The target is a lipoyl-binding domain-containing protein from unclassified Candidatus Rokubacteria, and the sequence shown may be a single domain of it. The binding site is a patch of strands and adjoining loops, faced by the first and fourth helices of an 89-residue minibinder.

Target sequence: MATVERYRFPPDLWYESREHLWVRVERGDAGGAAPDVGRDGAPTVTIGIDEMGQEALGEVVYVDLLGAGAAVRRGAALGSLEAEKMVRPVLAPVSGTLLDVNDALLAAPRLLNSDPYGAGWLVRIRASRWEAERADLLHGDEAVAAWARRELEAER

Starting binder: SEEEEREEAKAELRALAFRLMVAMANPNATVEDKLEIIEQMIEVAKPEDEELAEELEEIAEEVKEAESEEELYDLYMEILEALHKFLLQ

In silico complex, binder last:
């Protein structure tokens, strides 16, 4: 667990540093440690906004997301957020096909603020280019803590 | 009522912004497809917020001149920022 000031960054997540997104690689069996992968070996990943990102947004009042079955490329918009402090797109941190959309979040957008790492998740993606694209994500407590410190210093 | 018309315009602008997002993600959507959506935004905005409508018109002209997907995406981001004040009122 990386903790910088009041912000916590759960371990075993990957972080997209510019947009403050977290990426969780889902496990296959309940008892196994192996990723949940499709026939082509592409893992399932869950995407959300990290604690710093949700604080920067302020209270989220409206969320739009692409539906299951949509294909996205890394960097393309897969949704949009309306919040107290800004309106912004959700940019796909990885390429793939959307498998699942958080209907609870669409019905209660403040879940993104109150439970960003849990109930406030956005979408699940079958990450068709995971091995190549994870190189651009932050992983590991030291890298994440260093990044979070730089972000906070830049805000000064 | 005036409040009902404003809320209806917000709902229409949200729907149009979603359609534009879908068009931006669709490799087969043309610049003309995107402009048609932006023009509808302008028509919805005009009776409610003339400043917003004028800003959207300027962005639409830039969309016509855009030379890259990156430039189009930046203009899409400008559209979202322009909508922000109106949607949160």

All structures and binding effects described here come from computation, and none from measurement. Each variant is made from, and compared with, the best design so far, called the template. Residues belong to the binder unless assigned to the target.

## Position 31

Val31, in the second helix, has no lasting contact with the target. Is threonine in its place a stronger binder than the template, or a weaker one?

Prediction: Neither; it binds about equally. Threonine is similar in size and also stays clear of the target. The template keeps valine.

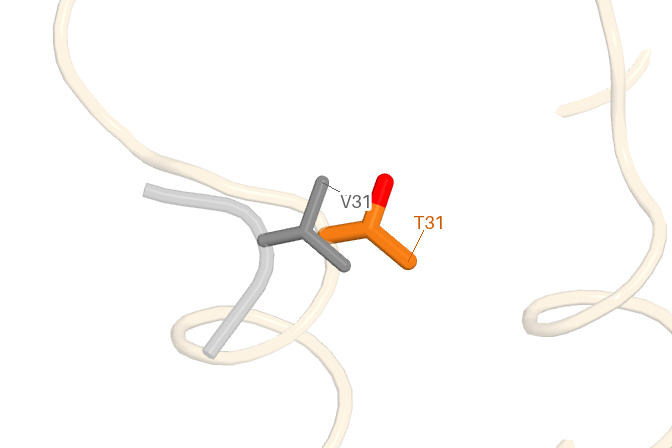
Threonine in place of Val31, with no target residue near enough to draw; close-ups show old side chains gray, new ones orange and target residues blue. These views use one predicted model apiece and draw its polar contacts as dashes; the text goes by what most predictions agree on, which may be fewer bonds.

## Positions 80 and 88

In the fourth helix, Leu80 rests on target Val87 and Pro89, and Leu88 on target Glu84. Suppose valine replaces Leu80 and tyrosine replaces Leu88. What happens to binding?

Prediction: It probably weakens, and no reliable bound arrangement emerges. Valine may be too short for its hydrophobic patch, but either substitution could be responsible.

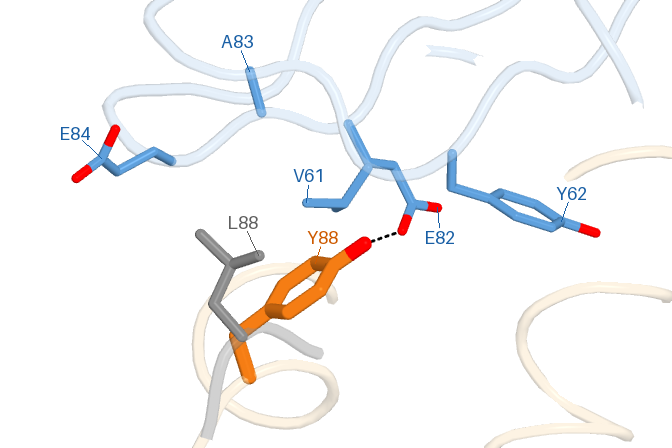
Tyrosine in place of Leu88, near target Glu82, Ala83 and Glu84.

## Position 18

Phe18, in the first helix, lies against target Asp64, Leu65 and Leu66. Is the effect of leucine here on affinity positive, negative or null?

Prediction: Negative, with the binder's placement uncertain. Leucine keeps the hydrophobic character, but perhaps cannot stand in for a flat ring against this strand.

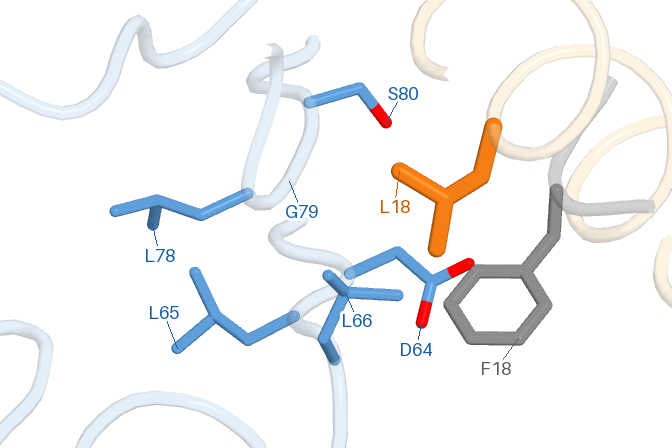
Leucine in place of Phe18, near target Asp64, Leu65 and Leu66.

## Positions 25, 73 and 84

Ala25 grazes target Ala77, and Tyr73 leans on target Leu91. His84 meets target Met86 and Val87 and hydrogen-bonds to the backbone of target Ala83. Is binding impaired by lysine in place of Ala25, serine in place of Tyr73 and phenylalanine in place of His84?

Prediction: Yes, and the complex cannot be modelled reliably. Phenylalanine cannot make histidine's hydrogen bond, one possible cause among the three changes.

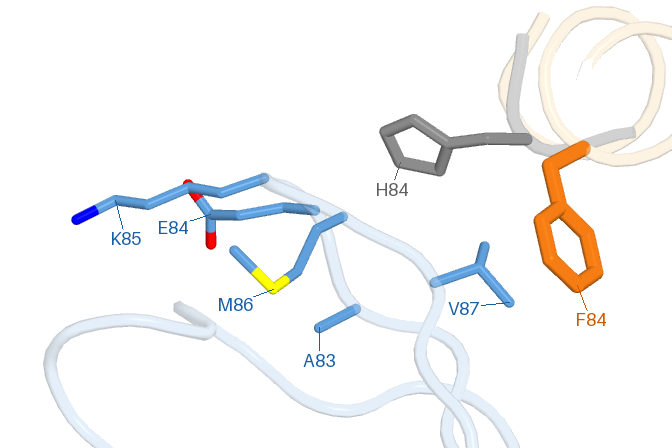
Phenylalanine in place of His84, beside target residues Ala83 through Val87.

## Position 80

Could phenylalanine in place of Leu80, which covers target Val87 and Pro89, cost the binder some grip?

Prediction: Yes, the grip loosens, and the docking becomes doubtful. Both side chains are hydrophobic, so the likely problem is shape: the rigid ring may not fit where leucine does.

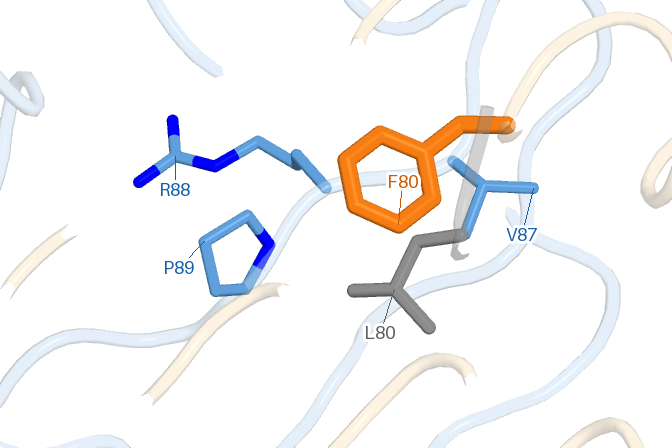
Phenylalanine in place of Leu80, near target Val87, Arg88 and Pro89.

## Positions 18, 25 and 77

Phe18 covers target Asp64 through Leu66, Ala25 skims target Ala77, and Met77 rests on target Pro89. Does methionine in place of Phe18, with lysine for Ala25 and threonine for Met77, make a stronger binder or a weaker one?

Prediction: A weaker one, with no dependable placement. Losing the ring and shortening the side chain over the proline may both matter, but their effects cannot be separated from the lysine's.

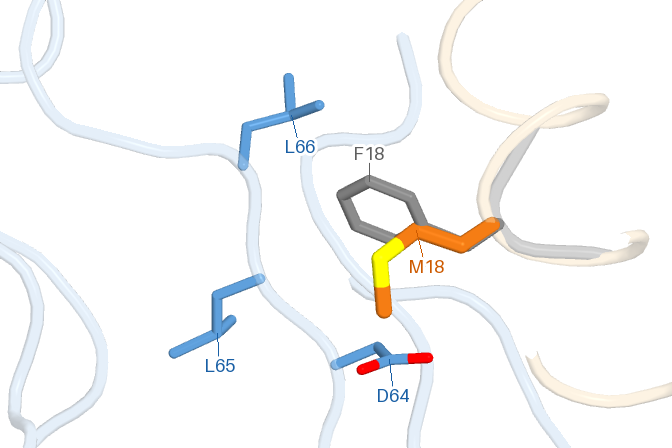
Methionine in place of Phe18, overlaid on the template's pose near target Asp64, Leu65 and Leu66.

## Positions 73, 79 and 88

Tyr73 contacts target Leu91, Leu88 contacts target Glu84, and Ile79 has no steady partner on the target. Suppose they give way to isoleucine at 73, lysine at 88 and valine at 79. What happens to binding?

Prediction: It likely improves. Ile73 only brushes target Gly75, Ala76 and Leu91, while Val79 and Lys88 form no lasting contacts, so the interface offers no clear explanation. All three substitutions enter the template.

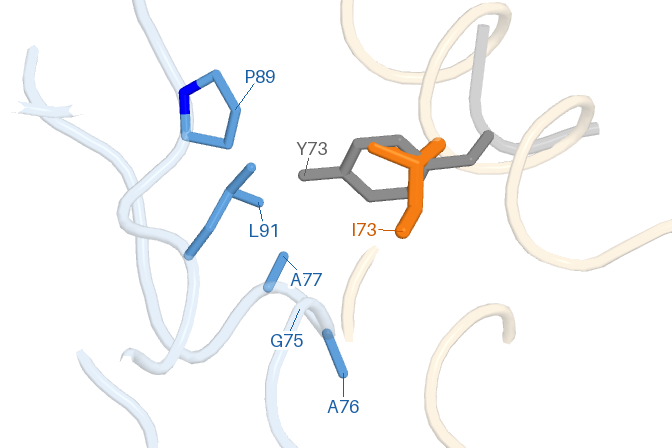
Isoleucine in place of Tyr73, near target Gly75, Ala76 and Leu91.

## Position 25

Ala25, in the first helix, just reaches target Ala77. Is the effect of glutamine in its place positive, negative or null?

Prediction: Strongly positive. Gln25 lies against target Ala76 and Ala77 and hydrogen-bonds to the latter's backbone; His84 also gains a bond to the backbone of target Glu84. Small alanines leave a loop's main chain accessible, which probably suits a long side chain with an amide tip. Gln25 joins the template.

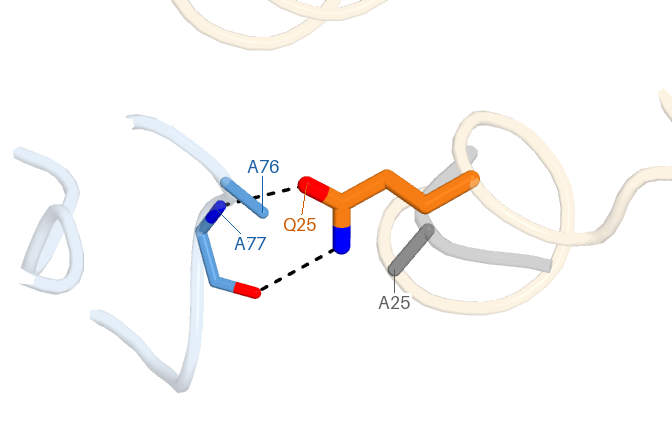
Glutamine in place of Ala25, beside target Ala76 and Ala77.

## Positions 18, 21 and 77

Phe18 sits on target Asp64 through Leu66, Met21 spans target Leu66, Ala77, Leu78 and Gly79, and Met77 meets target Pro89. Is binding impaired by tyrosines in place of Phe18 and Met21, with lysine in place of Met77?

Prediction: Yes, severely, and no credible complex emerges. The tyrosines may crowd the strands, and lysine brings charge to a nonpolar contact, but no single culprit is established.

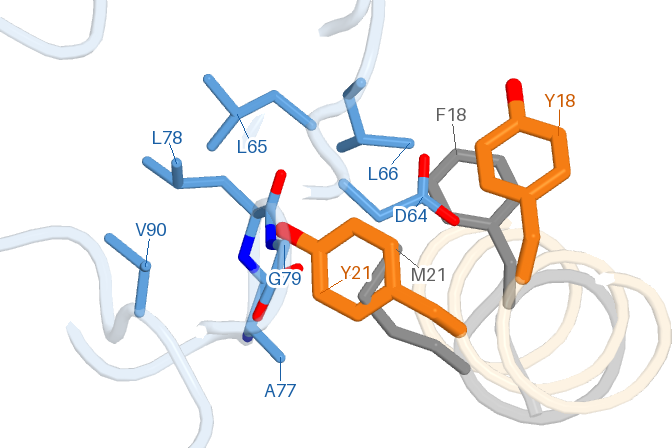
Tyrosines in place of Met21 and Phe18, overlaid on the template's pose near target Asp64 through Leu66 and Ala77 through Gly79.

## Position 48

Glu48, in the second helix, makes no steady contact with the target. Could valine in its place cost the binder some grip?

Prediction: Yes, a great deal, and the binding mode becomes uncertain. Contacts do not explain this. Valine favors helices less than glutamate does, so it may disturb the binder's own fold.

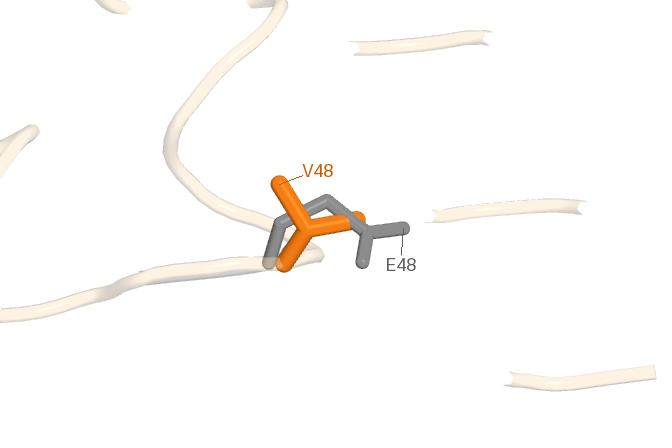
Valine in place of Glu48, overlaid on the template's pose, with no target residue near enough to draw.

## Positions 18, 69 and 80

Phe18 covers target Asp64 through Leu66, Glu69 grazes target Arg73, and Leu80 lies across target Val87, Arg88 and Pro89. Is the binder stronger or weaker with leucine in place of Phe18, asparagine for Glu69 and arginine for Leu80?

Prediction: Much weaker. Leu18 only skims its partners and Asn69 loses touch. Arg80 trades leucine's contacts for salt bridges to target Asp64 and Glu82 and a hydrogen bond to target Ser80. Elsewhere, Met77 and Glu81 gain contacts, while Tyr76 leaves target Ala77 and His84 loses its bond to the backbone of target Met86. The salt bridges apparently cannot offset the losses, though Leu18 was already unfavorable alone.

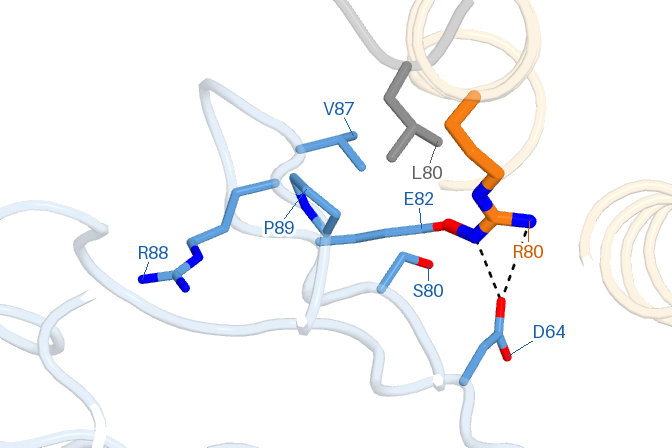
Arginine in place of Leu80, near target Asp64, Ser80, Glu82 and Val87.

## Position 25 again

Gln25 touches target Ala76 and Ala77 and bonds to the latter's backbone. Suppose isoleucine takes its place. What happens to binding?

Prediction: It probably weakens sharply. Ile25 makes only glancing contact with target Leu66 and Ala77, and its side chain cannot hydrogen-bond. This supports the idea that glutamine's reach and amide matter more than bulk.

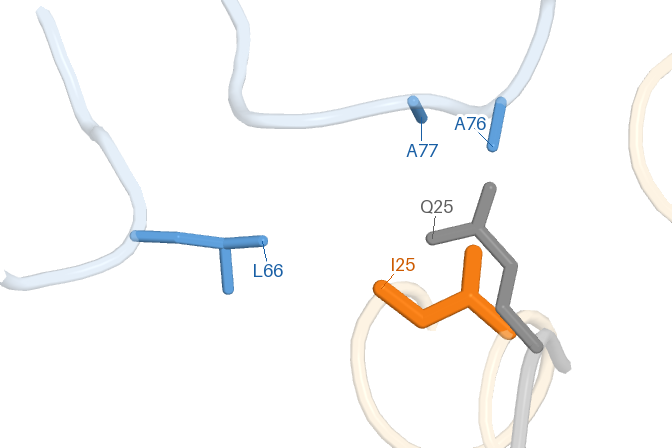
Isoleucine in place of Gln25, near target Leu66, Ala76 and Ala77.

## Positions 18, 21 and 87

Phe18 and Met21 cover target Asp64 through Leu66 and Ala77 through Gly79, while Leu87 rests against target Glu82. What is the effect on affinity of tryptophan in place of Phe18, isoleucine for Met21 and valine for Leu87?

Prediction: Strongly negative, with no trustworthy placement. Tryptophan may be too large, isoleucine too rigid or valine too short; this variant cannot distinguish them.

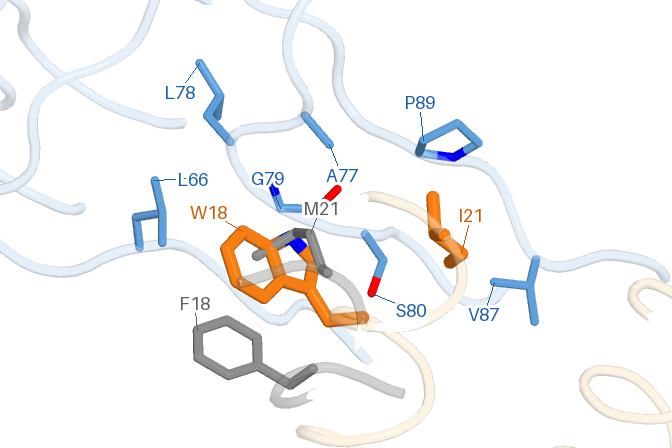
Tryptophan in place of Phe18 and isoleucine in place of Met21, near target Leu66 and Ala77 through Ser80.

## Positions 80 and 88 again

Leu80 contacts target Val87 through Pro89, and Lys88 now brushes target Glu84. Is binding impaired by alanine in place of Leu80 and arginine in place of Lys88?

Prediction: Yes, greatly. Arg88 settles against target Glu84 and bonds to its backbone, and His84 gains a bond to the backbone of target Lys85. But Ala80 reaches only target Val87, and Met21 and Tyr76 lose contacts. An underfilled hydrophobic patch is a plausible cause, although alanine is not tested alone.

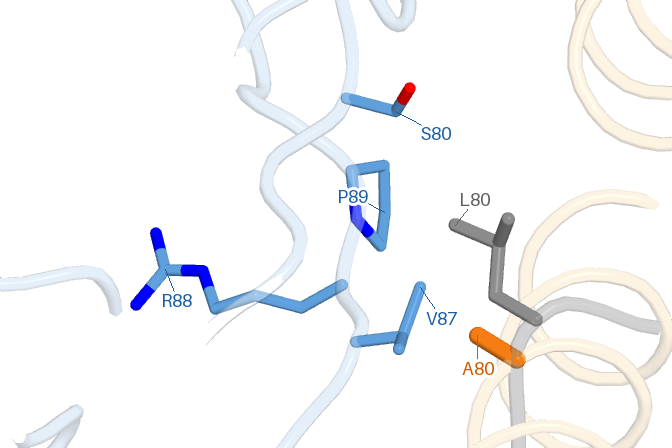
Alanine in place of Leu80, near target Ser80, Val87, Arg88 and Pro89.

## Positions 18 and 77

Phe18 lies on target Asp64 through Leu66, and Met77 on target Pro89. Could histidine in place of Phe18 and isoleucine in place of Met77 cost the binder some grip?

Prediction: No, the grip tightens. His18 stays against target Asp64 and Leu66 and adds a hydrogen bond to the aspartate, while Ile77 keeps the proline contact. Leu80 loses target Arg88, and His84 lets go of target Glu84 and Lys85. A compact polar ring plausibly suits this partly charged spot, though isoleucine may share the credit. Both substitutions enter the template.

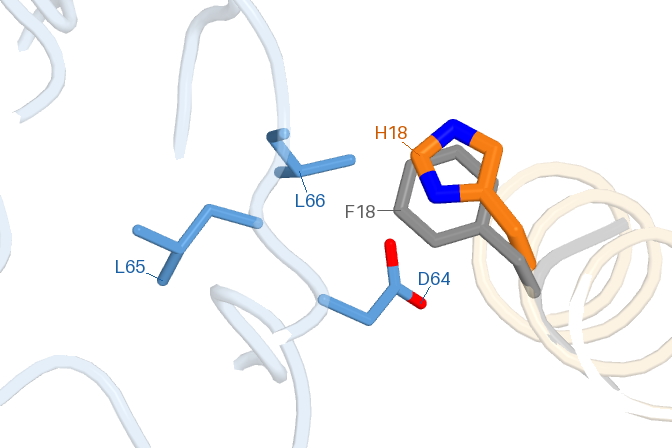
Histidine in place of Phe18, beside target Asp64, Leu65 and Leu66.

## Position 14

Arg14, in the first helix, lies against target Tyr62 and forms a salt bridge with target Glu82. Does serine in its place give a stronger binder or a weaker one?

Prediction: A much weaker one. Ser14 scarcely reaches the tyrosine and the salt bridge disappears. Gln25 also loses its hold on target Ala77, although Glu81 gains contact with target Val87. Arginine's length and charge probably help seat the whole helix. The template keeps Arg14.

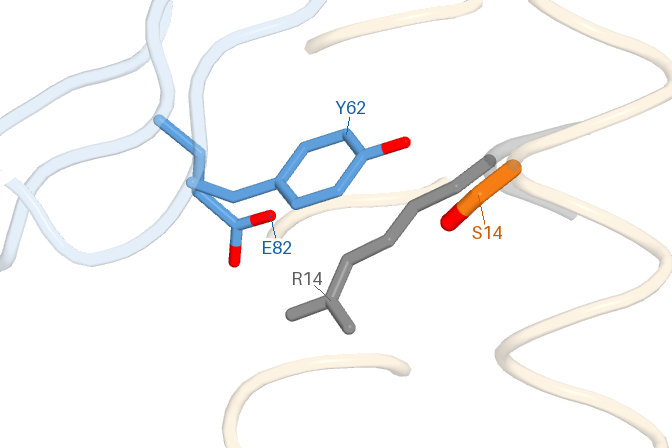
Serine in place of Arg14, near target Tyr62 and Glu82.

## What the target wants

The best design carries Gln25, Ile73, Val79, Lys88, His18 and Ile77. It is predicted to bind far better than the starting binder, with a confidently modelled interface.

Final binder: SEEEEREEAKAELRALAHRLMVAMQNPNATVEDKLEIIEQMIEVAKPEDEELAEELEEIAEEVKEAESEEELIDLYIEVLEALHKFLKQ

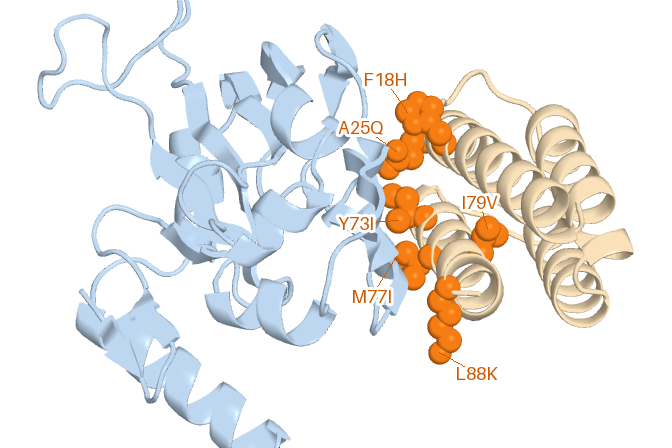
The final complex, with the target pale blue, the binder pale orange and side chains that differ from the start as orange spheres.

On the first helix, the predictions favor arginine at 14 for target Tyr62 and Glu82, a compact ring such as histidine at 18 for target Asp64 and Leu66, and glutamine at 25 for the backbone of target Ala77. Flexible Met21 lies between them, over target Leu66, Ala77 and Gly79.

On the fourth helix, they favor medium-sized hydrophobic side chains, Ile77 and Leu80, over target Pro89 and Val87. His84 bonds to the backbone of target Met86, Tyr76 meets target Ala77, and Leu87 meets target Glu82. Of these positions, only 80 is tested singly, so the others are less certain.

The predictions argue against serine at 14, leucine at 18, isoleucine at 25 and valine at 48, even though that last position lies outside the interface. Every variant that replaces Leu80 is also predicted to bind worse, including those that add salt bridges or hydrogen bonds, which suggests preserving the hydrophobic fit while adding polar contacts around it.